Side-chain replacements in a minibinder against a DUF924 domain-containing protein

The target is a DUF924 domain-containing protein: MTHPGQAPASLTPQDVVAFWRDAGPRQWFTKDAAFDERFRQHCGAAHMAAAARQLDAWLDEPDGALALMILLDQYPRNAYRGTAHMFATDPLALLFAERAIAAGHDLAVDPELRQFFYMPFEHAETVAAQNRAVALMEPLGADAVRWAVLHRDIIKRFGRFPHRNAALGRQTTQPEQEFLDTGGFSG

The starting binder, our first baseline: MTREELREKMEIATLKFFYHFDEIGAFKTNDARFPVLLQIVEYALERKLSEDEKAMLREVLDAEAERR

Backbone model:
């Protein structure tokens, strides 16, 4: 019961992917406390195991890699809203996304879920990752690219996402505060 | 496009805005959120919104912000 290949509570990669697919596009973007609680009950132990590096072997298969994206990049955003832990496993998700894409796993999953291999790049606070995100989103269509370009514009301007500063204990600079006060994307 | 179809598009864009950029409520007011959301919607429609359509977008934004 301690091996990484057997998640606590018998959760499989397929169980994680099915949960996320069944939630659907509106639920993915909605703030919904009941959904967040269901996600915690279903995936909380698996998130902790993934963060502890107990599930790395899931990277070997397309759905296992996708499940890791969900557990490391998406789950914290639902389970830990308003805290620094929302972002704490983003670096690991990015590392795994790099490896999964290099192995071709993104192209082997349901196309509707493919975007979740690319969101870790979109979430990273470097220009290099942001350039990669824009390129990766291009086959997904103009809407996906527009959202990615907006993320990249912020990173090009500030080197980080100012909207995360309070949660991360980072002091907001005056230009960042003006951005937060006005929504000052170049139009 | 019907008015109802346009409102649905505005609602989805608004959900995505909160997901992508206001993850922790760092944009304190809807006045700060609105210019970004307007840009996104006008880009997707490939046209500018009329004043009446901007009022609808503001209503959609206000309703979603209130729910959160």
């Amino acid at each position: 019961m301690t091996h990484p290949g057997q998640a606590p509570a018998s959760l499989t990669p397929q169980d994680v992917v099915a949960f996320w697919r069944d939630a659907g596009p509106r639920q993915w973007f909605t703030k919904d406390a009941a959904f967040d609680e269901r996600f915690r009950q279903h995936c909380g132990a698996a998130h902790m195991a993934a963060a502890a590096r107990q599930l790395d072997a899931w990277l070997d298969e397309p759905d296992g890699a996708l499940a890791l994206m969900i557990l490391l990049d998406q789950y914290p955003r639902n389970a830990y809203r308003g805290t620094a832990h929302m972002f704490a496993t983003d670096p690991l998700a990015l590392l795994f996304a790099e490896r999964a894409i290099a192995a071709g796993h993104d192209l082997a999953v349901d196309p509707e879920l493919r975007q979740f291999f690319y969101m870790p790049f979109e979430h990273a606070e470097t220009v290099a990752a942001q350039n990669r995100a824009v390129a990766l989103m291009e086959p997904l269509g103009a809407d996906a690219v527009r959202w990615a370009v907006l993320h990249r514009d912020i990173i090009k301007r500030f080197g980080r996402f100012p909207h995360r500063n309070a949660a991360l204990g980072r002091q907001t600079t005056q230009p960042e505060q003006e951005f937060l006060d006005t929504g000052g994307f170049s139009g | 496009m019907t008015r109802e179809e346009l409102r649905e598009k505005m609602e989805i864009a608004t959900l995505k805005f909160f997901y992508h950029f206001d993850e922790i409520g760092a944009f304190k007011t809807n006045d700060a959120r609105f210019p970004v959301l307007l840009q996104i919607v006008e880009y997707a429609l490939e046209r500018k919104l009329s004043e009446d359509e901007k009022a609808m977008l503001r209503e959609v934004l206000d309703a979603e912000a209130e729910r959160r």

Every structure and binding outcome here is a computed prediction, not a measurement.

1. The L15F+Y19T mutant looks like a large step backward in predicted binding. In the baseline's first helix, L15 only grazes target R26, F29 and T30, while Y19 rests against target F29 and M119 and hydrogen-bonds to target Q74. The mutant cannot be placed reliably on the target. Threonine may be too short to do tyrosine's job, but the pair does not show which replacement is responsible. Neither is kept.

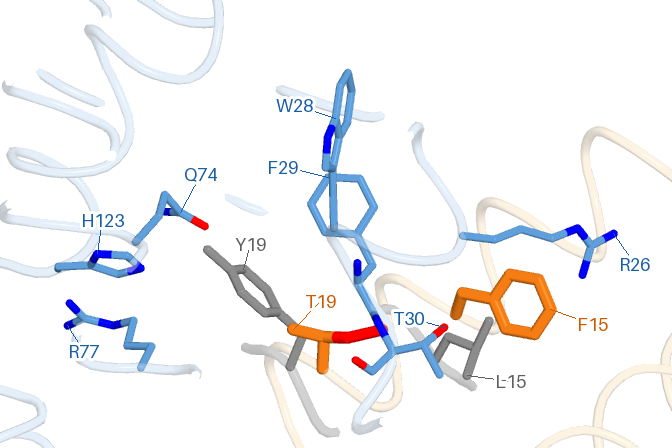
L15F+Y19T near target R26, F29, T30 and Q74, with old side chains gray, new ones orange and target residues blue. In every panel, a dashed line is a polar contact in that particular model; the discussion ignores those that don't recur across predictions.

2. For Y43L, the predicted binding call is an improvement on the baseline. In the second helix, tyrosine leans on target R146 alone, whereas leucine also meets target A142 and D143. The binder shifts: its D22 gains a salt bridge to target K31 and its F17 reaches target W147, while its K16 loses a salt bridge to target D143. The smaller side chain may let the helices settle together better. Y43L joins the baseline.

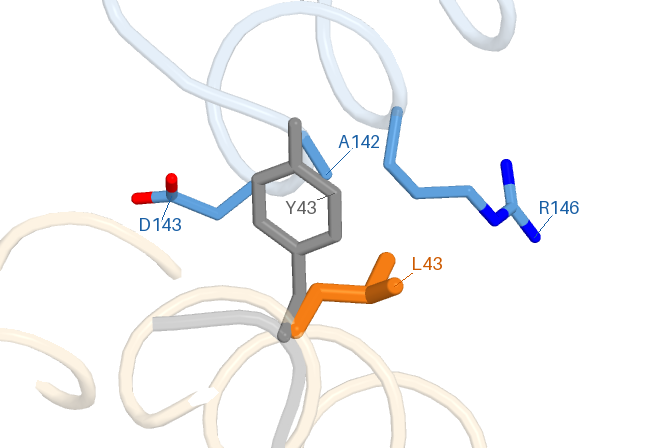
Y43L beside target A142, D143 and R146, with the old binder laid onto the new pose.

3. With E23Q+A26K, predicted engagement of the target wanes. Binder E23, late in the first helix, forms salt bridges with target R77 and R164; neutral glutamine keeps only a backbone hydrogen bond to target H163. In the binder's loop, position 26 trades contact with target F185 for a backbone bond to target G183. Lost charge pairing is a plausible cost, though the lysine may contribute. The baseline stands.

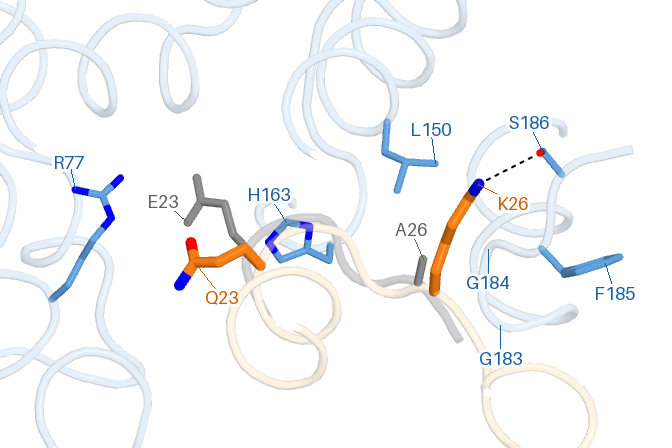
E23Q+A26K among target R77, H163, G183 and F185.

4. When E23P is modeled, the complex is strongly destabilized. Proline touches target M86 and H163 but gives up both salt bridges and the backbone hydrogen bond. The binder moves, and its D22 loses its links to target K31 and H163. Proline has neither a charge nor an amide hydrogen, so it probably disturbs the helix end as well as the ion pairs. E23 stays.

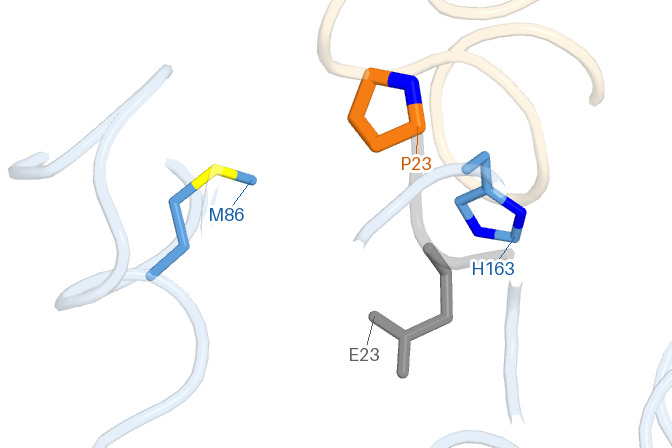
E23P beside target M86 and H163, with the old binder laid onto the new pose.

5. Y19L is predicted to make the binder hold the target less well. Leucine still lies against target F29, but it has no hydroxyl to bond with target Q74. A new hydrogen bond from binder H20 to target H151 does not make up the difference. Hydrophobic contact alone seems insufficient here, and Y19 stays.

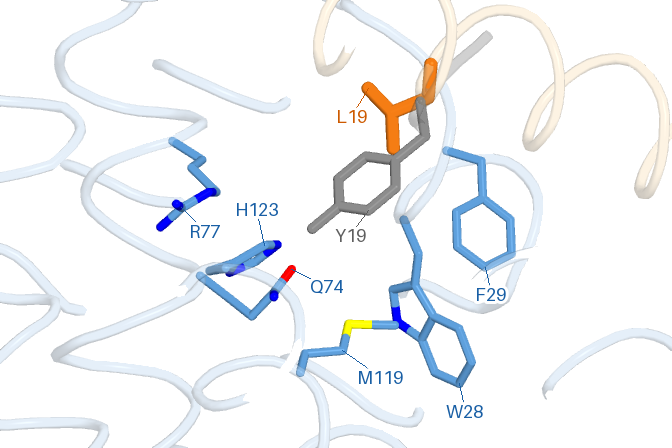
Y19L near target W28, F29, Q74 and M119.

6. Honestly, the L43F mutant looks like a step backward in predicted binding. Phenylalanine meets the same target residues as leucine, A142, D143 and R146, so the contacts do not explain the loss. Since tyrosine also trails leucine, an aromatic ring may fit this patch poorly. The baseline keeps L43.

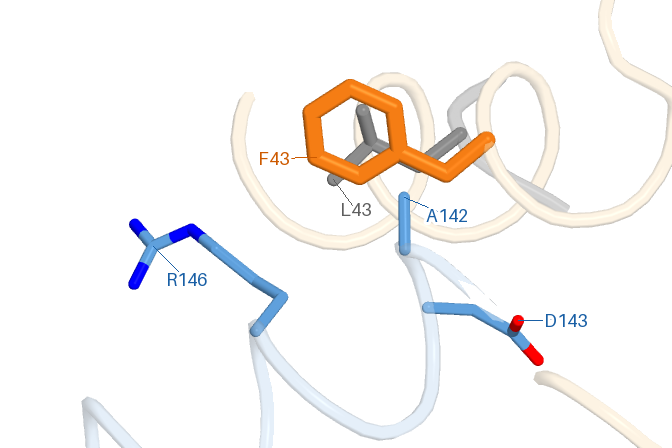
L43F against target A142, D143 and R146.

7. For D22P+L43I, the call is weaker predicted binding than the baseline's. Proline keeps the backbone hydrogen bond to target H163 but removes aspartate's salt bridge to target K31. Isoleucine retains leucine's partners, while binder Q39 stops pressing against target R146. The missing charge, proline's rigidity or isoleucine's shape could each matter. Both replacements are dropped.

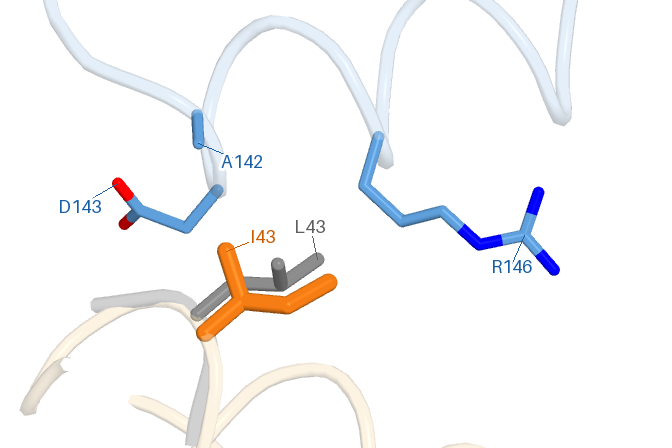
The L43I replacement of this pair, beside target A142, D143 and R146.

8. Modeled engagement of the target by the Y19N mutant weakens. Asparagine stays in touch with target F29 but makes no bond to target Q74, and binder D22 loses its backbone bond to target H163. Neither a shorter polar side chain nor an aliphatic one matches tyrosine, suggesting that its reach and ring are useful. Y19 remains.

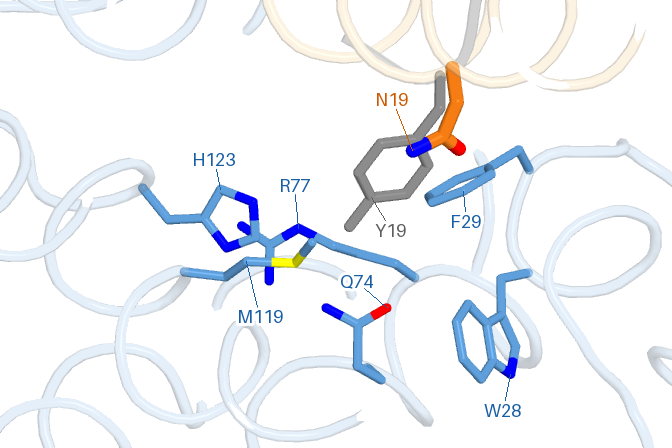
Y19N near target W28, F29, Q74 and M119.

9. When E11D+H20M is modeled, the complex is greatly destabilized. In the first helix, E11 pairs with target R26, whereas the shorter aspartate finds no lasting partner. Binder H20 nestles against target W147 and H151; methionine instead lies by target P91 in a shifted pose. The original residues may help position the helix, though their effects are not separated here. The baseline is unchanged.

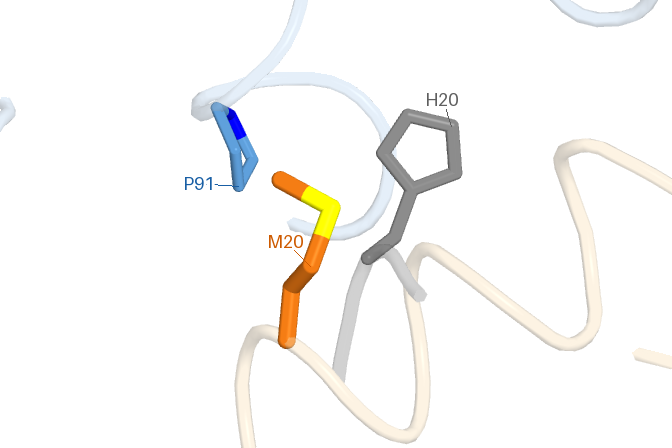
H20M beside target P91, with the old binder laid onto the new pose.

10. I24L+F27P is predicted to make the binder grip the target better. At the end of the first helix, isoleucine touches target H151 and F161. Leucine spreads across target W147, L150, H151, I154 and F185, adding a backbone hydrogen bond to F185. In the loop, proline gives up phenylalanine's packing against target F185 and backbone bond to target G183. Binder Y19 also loses its bond to target Q74, so that bond appears dispensable. Leucine's broader nonpolar contact may outweigh these losses, but it is not tested alone. Both replacements enter the baseline.

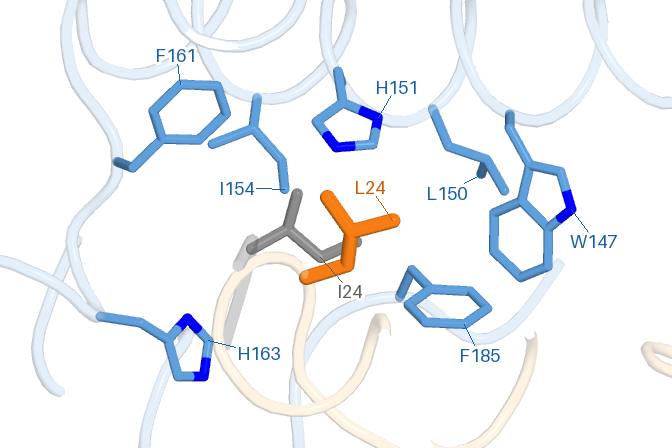
I24L among target W147, L150, H151, I154 and F185.

11. The I40K mutant looks like a major setback for predicted binding. Both side chains reach target W147 from the second helix, but lysine brings a positive charge close to target R146, and binder Q39 loses its hydrogen bond to that arginine. Repulsion is a likely cause, along with the cost of putting a charge in a nonpolar contact. I40 stays.

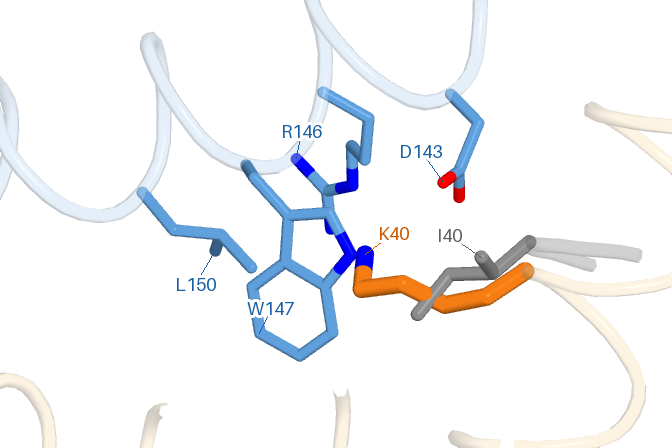
I40K near target D143, R146, W147 and L150.

12. For L24I+Q39E, the predicted binding call is about level with the baseline. Isoleucine keeps leucine's packing partners and adds target F161, but loses the backbone bond to target F185. In the second helix, glutamate turns a hydrogen bond with target R146 into a salt bridge. The effects may cancel, or both may be small. Neither replacement is carried forward.

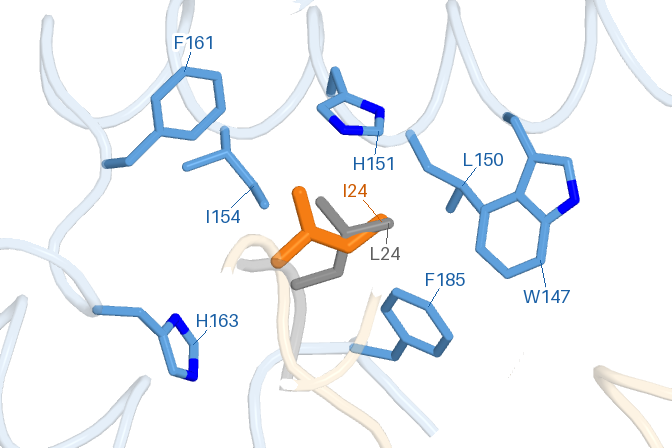
L24I among target W147, L150, I154, F161 and F185.

13. With L43I alone, predicted engagement of the target declines. Isoleucine still meets target A142, D143 and R146, although binder F17 loses touch with target F185. The local contacts offer no explanation. Isoleucine branches nearer the backbone than leucine and is less suited to helices, which may account for the difference. L43 is retained.

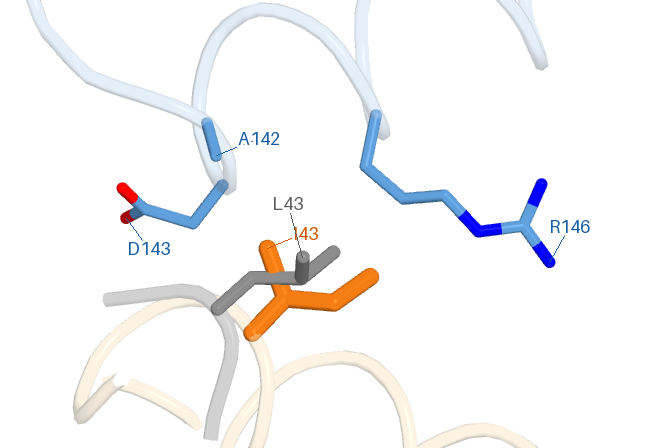
L43I against target A142, D143 and R146.

14. When F17A+P27F is modeled, the complex is stabilized. Alanine in the first helix keeps contact with target W147 but lets go of target F185. Where proline only brushes the target, the restored loop phenylalanine lies against target L150 and F185 and bonds through its backbone to target G183. Binder K16 gains a hydrogen bond to target Q115, and binder E23 gains one to target H123 while losing its salt bridge to target R164. Removing one ring may make room for the other, though neither replacement can be credited alone. Both join the baseline.

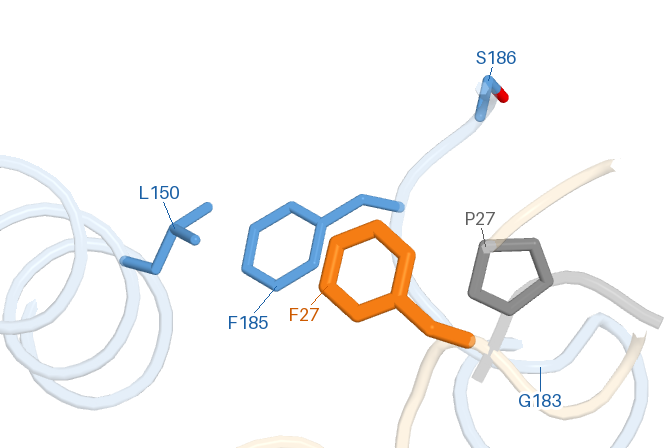
P27F beside target L150, G183, F185 and S186.

15. D22A+E23R is predicted to make binding far worse. In the baseline, D22 pairs with target K31, E23 hydrogen-bonds to target H123, and both make backbone bonds to target H163. The mutant has no dependable bound arrangement, so its contacts are unknown. Removing two negative charges and adding a positive one probably suits this lysine- and arginine-bearing surface poorly. Neither replacement is kept.

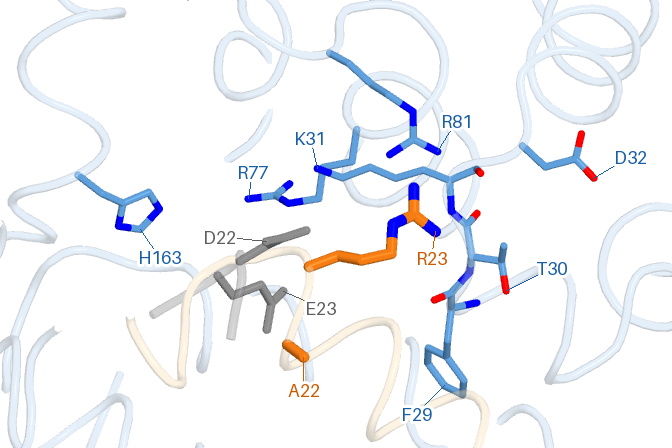
D22A+E23R near target K31, R77, R81 and H163, with the mutant laid onto the baseline's pose.

The best design is mutant 14, which differs from the start by F17A+I24L+Y43L and is predicted to bind far better: MTREELREKMEIATLKAFYHFDELGAFKTNDARFPVLLQIVELALERKLSEDEKAMLREVLDAEAERR

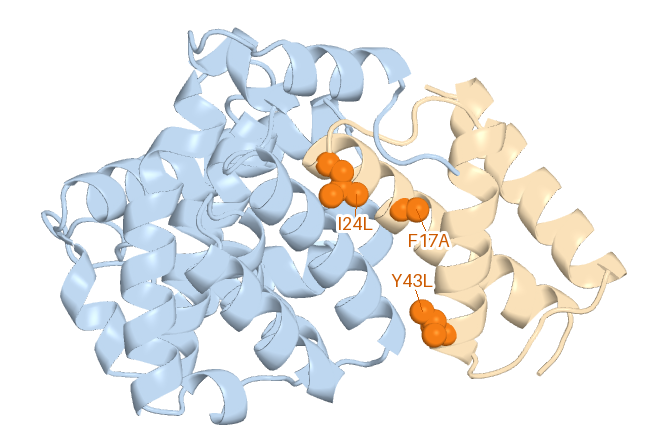
The whole final complex, with the target pale blue, the binder pale orange and the side chains of F17A+I24L+Y43L as orange spheres.

The predictions favor a binder that covers the target helix bearing W147, L150, H151 and I154 with closely fitting, mostly nonpolar side chains. Binder H20, F21, L24 and I40 do this work, and a small residue at 17 paired with phenylalanine at 27 accompanies good contact with the target loop at G183 and F185. At binder position 43, facing target A142, D143 and R146, leucine outperforms tyrosine, phenylalanine and isoleucine, each in a direct comparison.

Along the binder's first helix, the predictions favor tyrosine at 19 against target F29, and acidic residues at 22 and 23 near target K31, H123 and H163. Binder E11 reaching target R26 also seems worth keeping, although the evidence at binder positions 11, 17, 20, 22, 24 and 27 comes only from paired replacements, and F21 is untested. The predictions argue against shorter side chains at 19, proline or lost negative charge at 22 and 23, and a positive charge at 40 beside target R146.